# Fitting a nanobody to an archaeal Roadblock/LC7 protein

A surface that mixes aromatic rings, charges and exposed backbone poses a chemical problem: a binder must cover the oily groups without stranding the polar ones. This site, on a Roadblock/LC7 domain-containing protein from a Nitrosopumilaceae archaeon, presented that mixture across helices, strands and loops near both chain ends. All structures and outcomes here are model predictions, untested by experiment.

Target sequence: MSELISYNTFGKFFDQVLGLDESIRFVAIHDGSFKAKYQNGVEGYFKEEEIKLSLSEAHNRWDSRKMLSFRIGEPKFAMAQYGKINRITIPLGSEGIILVTTELDADIERIVEGIIYARSKFFQTK

Starting nanobody: QVQLQESGGGLVQAGGSLRLSCAASGSTSSIDEYGWYRQAPGKEREFVATILSGGYTFYADSVKGRFTISRDNAKNTVYLQMNSLKPEDTAVYYCAVIKYSTINPNDADEYWGQGTQVTVSS

A model of the two together, with the target as the first chain:
């Protein structure tokens, strides 16, 4: 595999998120385009088209959460636990979302903290 | 294929300013990231600044506060405004473009310009 010479912002971000903990299975960004990466050795449960639909639905749910912002502030993250995995969503800018999945026994609070730090490191505003 | 053409380099006195431009042509749809890099004689190429399609920017510590990256989407052009130039900024400056793969962004395609010389005299 050839190594990229450029800064490779998205590659670095995804590697940093996946490197936060071995319990992280998958990271994706949806911000007008879709990009994603699996943890080493992880096989996904979904086909690519199902992942895209899932992200579109996650975006719609995030819009609903924003409806309460005028009383309780902007939503910072959301988590849903399924029978097999945890699913975490975190906003990216005004229109985007970061989606991360983990094993059930993951330390969610520590992982969320790490994702928010990585977001601030790689996606600084002008 | 993406072809990149840098311009705006030259000789400038310390404390001065230059503005670099990089025009992209060819398959310019879906460009995810523009970047500026530089290479001084005898040194490895180093990162200077990036701008993402979403408008997010990131700067090397050595240039933060002095350099500003920006882009014009209509012209497929990225700029680097360089203020308060120092002799240490002397280098060939390269423009780069990244098109990321949908799955595993590390499998991205990189496109590089031929470079433009910036020389800062004391």
């Amino acid at each position: 595999m050839s190594e990229l010479i450029s800064y490779n912002t998205f590659g670095k971000f995804f590697d940093q998120v996946l490197g936060l903990d071995e319990s992280i299975r998958f990271v994706a960004i949806h911000d007008g385009s879709f990009k994603a990466k699996y943890q080493n050795g992880v096989e996904g449960y979904f086909k690519e088209e199902e992942i895209k639909l899932s992200l579109s639905e996650a975006h719609n749910r995030w819009d609903s959460r924003k409806m309460l912002s005028f009383r309780i502030g902007e939503p910072k993250f959301a988590m849903a636990q399924y029978g097999k995995i945890n699913r975490i969503t975190i906003p990216l800018g005004s229109e985007g979302i970061i989606l991360v999945t983990t094993e059930l026994d993951a330390d969610i609070e520590r992982i969320v903290e790490g994702i928010i730090y990585a977001r601030s490191k790689f996606f600084q505003t002008k | 294929q993406v072809q990149l053409q840098e311009s705006g380099g030259g000789l400038v006195q310390a404390g001065g300013s230059l503005r670099l431009s990089c025009a992209a042509s060819g398959s310019t749809s879906s460009i995810d990231e523009y970047g500026w890099y530089r290479q001084a004689p005898g040194k490895e190429r180093e990162f200077v600044a990036t701008i993402l399609s979403g408008g997010y920017t990131f700067y090397a510590d050595s240039v933060k506060g002095r350099f500003t990256i920006s882009r014009d989407n209509a012209k497929n052009t990225v700029y680097l405004q360089m203020n308060s130039l120092k002799p240490e900024d002397t280098a060939v400056y390269y423009c780069a473009v990244i098109k990321y793969s949908t799955i595993n962004p590390n499998d991205a395609d990189e496109y590089w310009g031929q470079g433009t010389q910036v020389t800062v005299s004391s």

Numbering is sequential along each chain, without antibody conventions. Every edit was made in the nanobody, and each mutant was built on and compared with the running best, initially the starting design.

## 1. Glu110Phe

Glu110, in CDR3, lay against the target's Leu4 and Ser6, hydrogen-bonding to the Ser6 side chain and the backbone of Ile5 and Ser6. With phenylalanine here, predicted affinity fell sharply. No reliable binding geometry emerged, plausibly because the ring could not replace those hydrogen bonds.

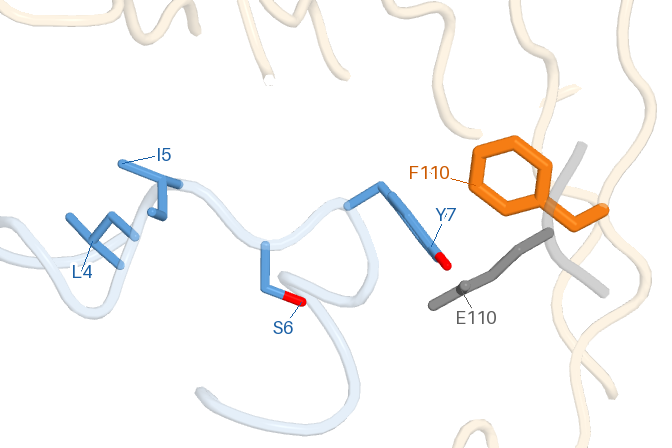
Glu110Phe beside target Leu4 to Tyr7, with the old side chain gray, the new one orange and target residues blue. Throughout, dashed lines are the polar contacts of just the one model drawn; the description keeps to bonds found in a majority of the models.

## 2. Asp32Val

Asp32, in CDR1, formed a salt bridge with the target's Lys35. The valine mutant was predicted to bind far worse. Its placement was uncertain, but depriving the lysine of its countercharge was a likely cause.

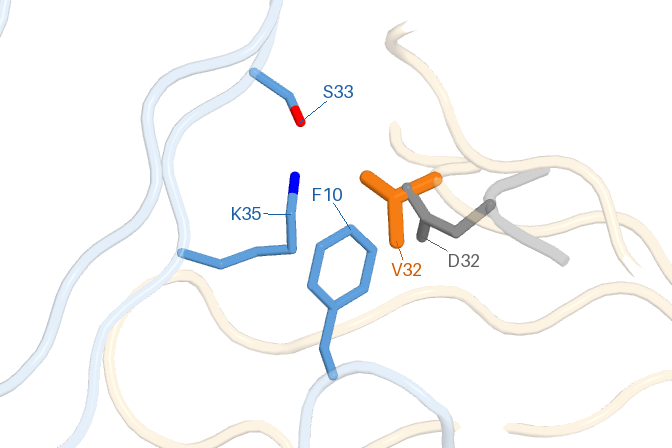
Asp32Val with target Phe10, Ser33 and Lys35.

## 3. Leu52Val

Leu52, in CDR2, rested on the target's Thr9, Phe10 and Phe123. Shortening it to valine left predicted affinity essentially unchanged, and leucine stayed. Valine reached Thr9 and Phe10 but not Phe123, suggesting that this last contact was dispensable or offset elsewhere.

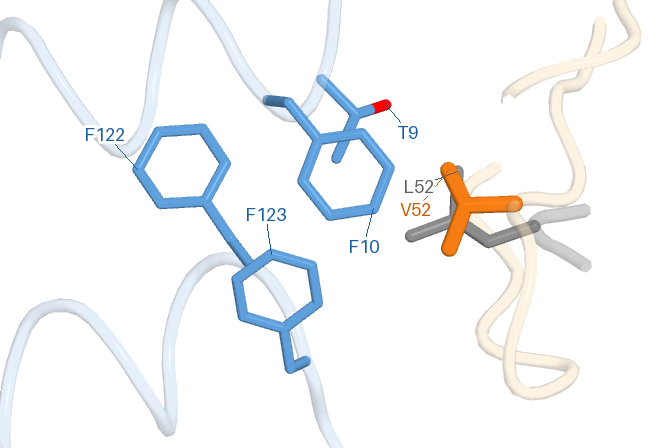
Leu52Val with target Thr9, Phe10, Phe122 and Phe123.

## 4. Glu33Tyr

Glu33, in CDR1, nestled against the target's Thr9 and hydrogen-bonded to both its side chain and backbone. Tyrosine made the modelled interaction much weaker. The complex had no dependable arrangement; a bulky phenol probably could not reproduce the carboxylate's hold on Thr9.

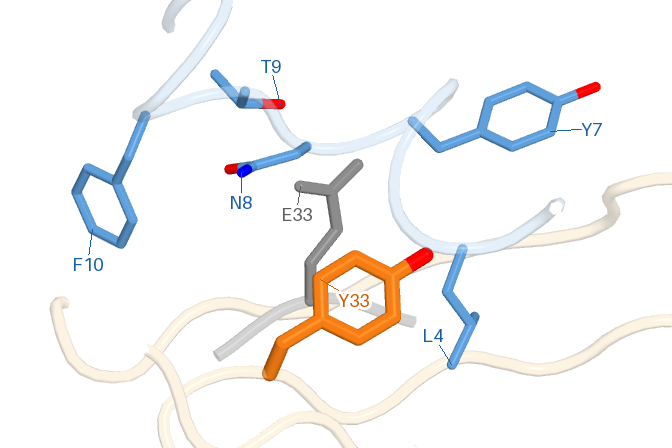
Glu33Tyr near target Tyr7 to Phe10.

## 5. Glu33Met

Methionine, flexible and closer to glutamate in size, next replaced the same partner of target Thr9. This mutant underperformed badly in silico, again without a convincing placement. Bulk alone therefore seemed insufficient to explain the tyrosine result: both replacements lacked the carboxylate.

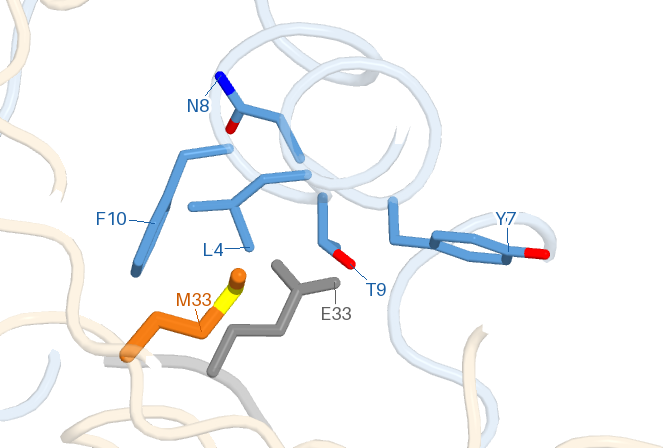
Glu33Met near target Tyr7 to Phe10.

## 6. Gly54Ser

Gly54, in CDR2, had no persistent contact with the target. Predicted affinity rose with serine, and this mutant became the running best. Ser54 hydrogen-bonded to the target's Asp31 and, through its backbone, to Lys126, while nanobody Thr57 gained a backbone pairing with target Thr125. The added hydroxyl may have helped settle CDR2 beside the target's C-terminal tail.

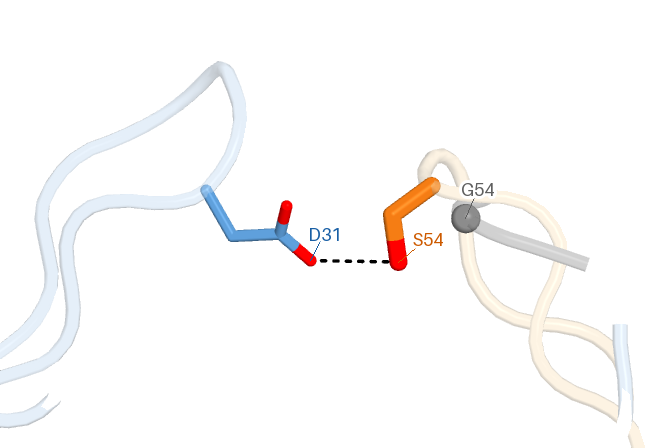
Gly54Ser with target Asp31.

## 7. Ile98Gln

Ile98, in CDR3, leaned on the target's Ser6. Glutamine was predicted to bind better and was carried forward alongside Ser54. It kept that contact, reached target Asn8, and hydrogen-bonded to Asn8 and the Tyr7 backbone. An amide probably suited this polar loop better than a hydrocarbon, although neighbouring contacts also shifted: nanobody Pro105 gained a backbone hydrogen bond to Asn8, while Tyr100 lost its bond to that residue.

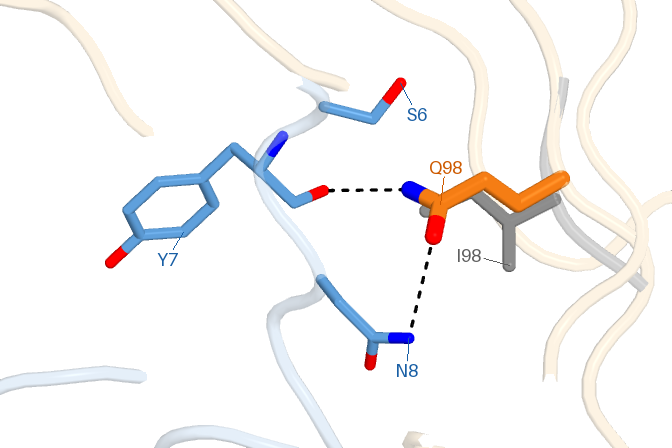
Ile98Gln with target Ser6, Tyr7 and Asn8.

## 8. Glu33Tyr

Tyrosine again replaced the glutamate bonded to target Thr9, now in the presence of Ser54 and Gln98. Predicted affinity dropped steeply. No trustworthy complex was found, suggesting that the retained edits could not compensate for the missing carboxylate.

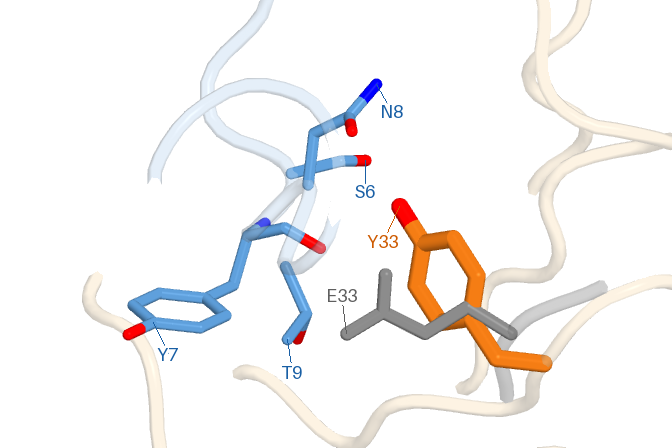
Glu33Tyr, overlaid on the earlier design's pose, with target Ser6 to Thr9.

## 9. Thr102Ser

Thr102, in CDR3, touched the target's Phe34 and paired backbone to backbone with Ala36, both in a strand. The change to serine was expected to reduce affinity. The backbone bond survived but the Phe34 contact vanished, so threonine's methyl group probably supplied useful packing against the ring.

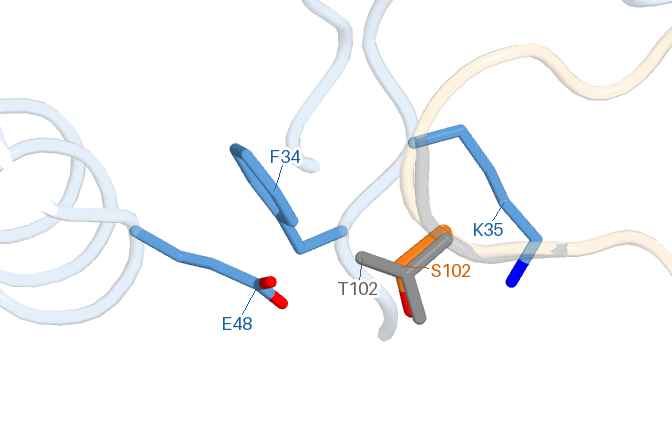
Thr102Ser with target Phe34, Lys35 and Glu48.

## 10. Phe58Asn

Phe58, in CDR2, sat against the target's Tyr7. With asparagine, the modelled interaction got stronger, and the edit joined Ser54 and Gln98 in the running best. Asn58 still touched Tyr7 and added a hydrogen bond to the backbone of target Phe122. Its amide likely donated to a carbonyl at the end of that helix, which phenylalanine's ring could not do.

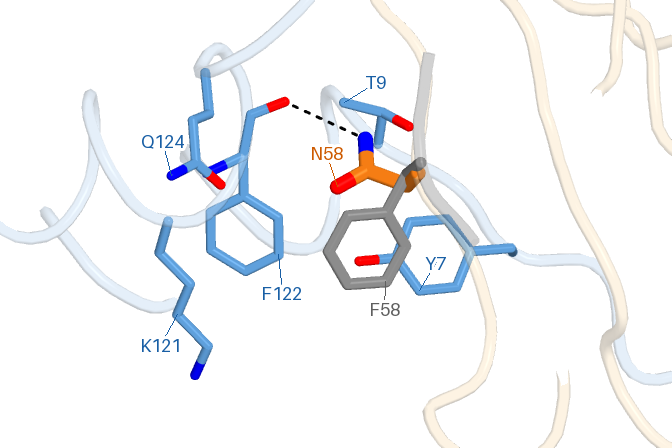
Phe58Asn with target Tyr7, Thr9, Lys121, Phe122 and Gln124.

## 11. Asn58Asp

Aspartate replaced the asparagine bridging target Tyr7 and Phe122, preserving shape while adding charge. The mutant was predicted to bind much worse. Asp58 hydrogen-bonded to Tyr7 but lost the Phe122 bond, and nanobody Thr57 lost its pairing with target Thr125. A carboxylate cannot donate to a carbonyl and may have been repelled by it, which would explain why it fared worse where neutral side chains were tolerated.

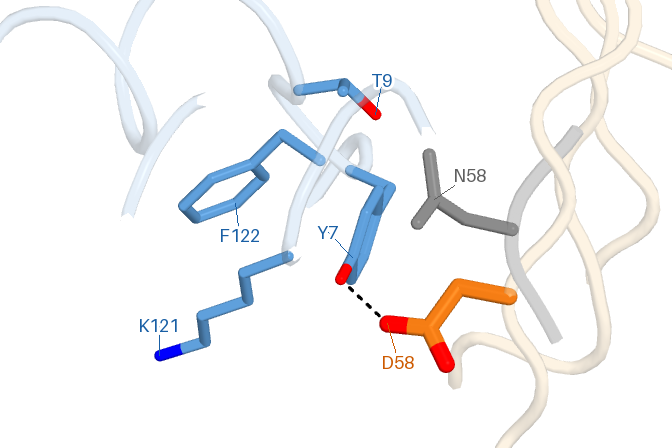
Asn58Asp with target Tyr7, Thr9, Lys121 and Phe122.

## 12. Tyr56Phe

Tyr56, in CDR2, lay across the target's Leu92, Phe123 and Lys126. Removing its hydroxyl lowered predicted affinity. Phenylalanine kept those contacts and added Gln124, but neighbouring Thr57 lost its hydrogen bonds to target Thr125. The hydroxyl may have helped position the tail, although it had no evident hydrogen bond to the target.

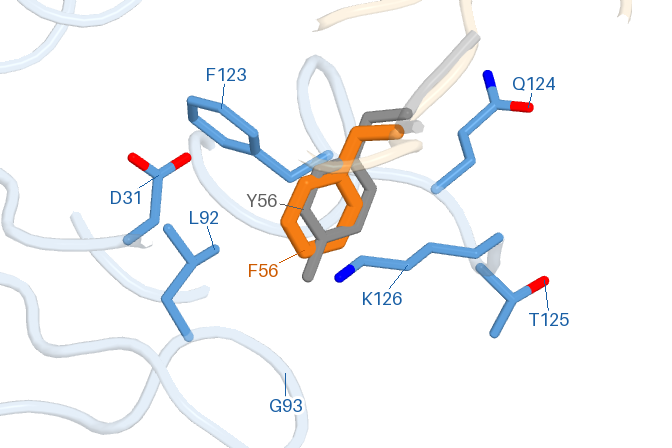
Tyr56Phe with target Asp31, Leu92, Gly93 and Phe123 to Lys126.

## 13. Tyr56Asp

The ring covering target Leu92, Phe123 and Lys126 was next exchanged for a short, charged aspartate. This edit was expected to reduce affinity greatly. Asp56 touched Phe123 and hydrogen-bonded to the target's Gln124 backbone, but contact with Leu92 and Lys126 disappeared, as did the Thr57 bonds to Thr125. The new polar contact apparently could not repay the lost hydrophobic coverage.

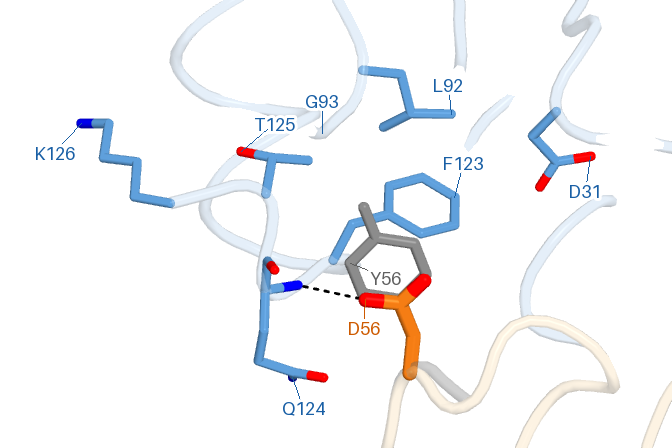
Tyr56Asp with target Asp31, Leu92, Gly93 and Phe123 to Lys126.

## 14. Tyr56His

Histidine put a smaller, more polar ring where tyrosine had met target Leu92, Phe123 and Lys126. In silico, the mutant underperformed by a wide margin. Only the Phe123 contact remained, and Thr57 again released Thr125. Aromaticity alone seemed inadequate: phenylalanine, the only replacement that still reached Leu92 and Lys126, had cost the least.

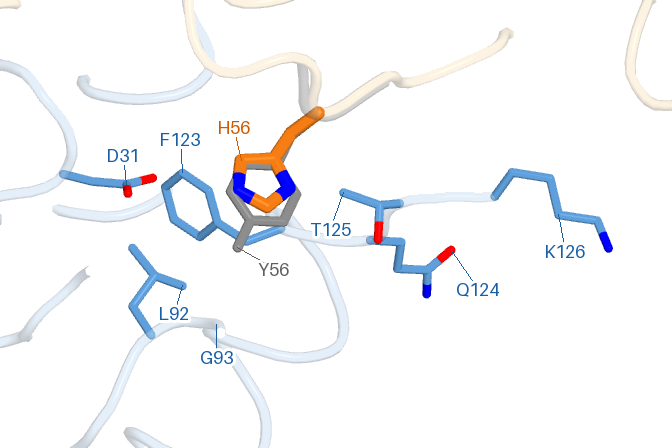
Tyr56His with target Asp31, Leu92, Gly93 and Phe123 to Lys126.

## 15. Ser101Ala

Ser101, in CDR3, only grazed the target's Lys35. Alanine was predicted to bind about equally well, and serine was retained. The contact stayed marginal, suggesting that the hydroxyl contributed little.

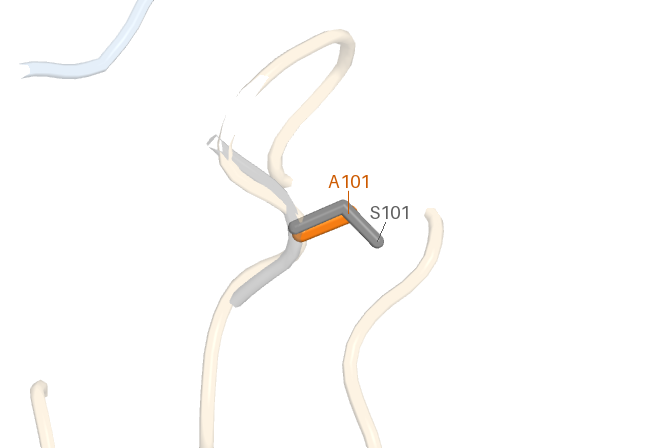
Ser101Ala, with no target residue near enough to be drawn.

## The resulting design

The best design overall carried Gly54Ser, Ile98Gln and Phe58Asn. It was predicted to bind far better than the starting nanobody, with a confidently modelled interface.

Final nanobody: QVQLQESGGGLVQAGGSLRLSCAASGSTSSIDEYGWYRQAPGKEREFVATILSSGYTNYADSVKGRFTISRDNAKNTVYLQMNSLKPEDTAVYYCAVQKYSTINPNDADEYWGQGTQVTVSS

Its model retained the Asn58 bond to target Phe122 and the Thr57 bonds to Thr125. Ser54, however, showed no steady contact, and Gln98 only packed on target Ser6, so the hydrogen bonds first seen with those edits remain tentative explanations.

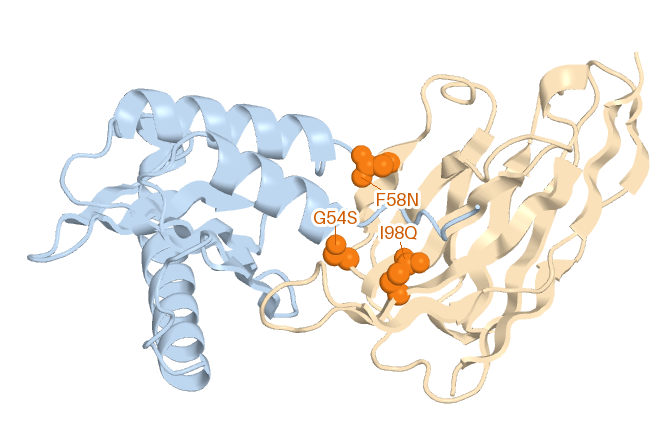
The final complex, with the target pale blue, the nanobody pale orange and side chains that differ from the start as orange spheres.

## What the target asks of a binder

Along the target's N-terminal segment, the predictions favored polar partners: nanobody Glu110 at Ser6, Glu33 at Thr9, and Gln98 near Ser6 to Asn8. They also favored Asp32 opposite target Lys35. Near the C-terminal tail, the preferred nanobody residues were a small, polar serine at 54, a neutral hydrogen-bond donor such as asparagine at 58, and a full tyrosine at 56 to cover target Leu92 and Phe123.

In CDR3, threonine was preferred to serine at 102, against target Phe34. Nanobody Tyr100 and Pro105 covered target Phe10, and the backbones of Thr102 and Asn104 paired with Ala36, though these contacts were not directly probed. Positions 52 and 101 tolerated modest trimming.

The predictions argued against replacing the carboxylates at nanobody positions 32, 33 and 110 with hydrophobic or aromatic groups, placing a negative charge at 58, or shrinking the side chain at 56.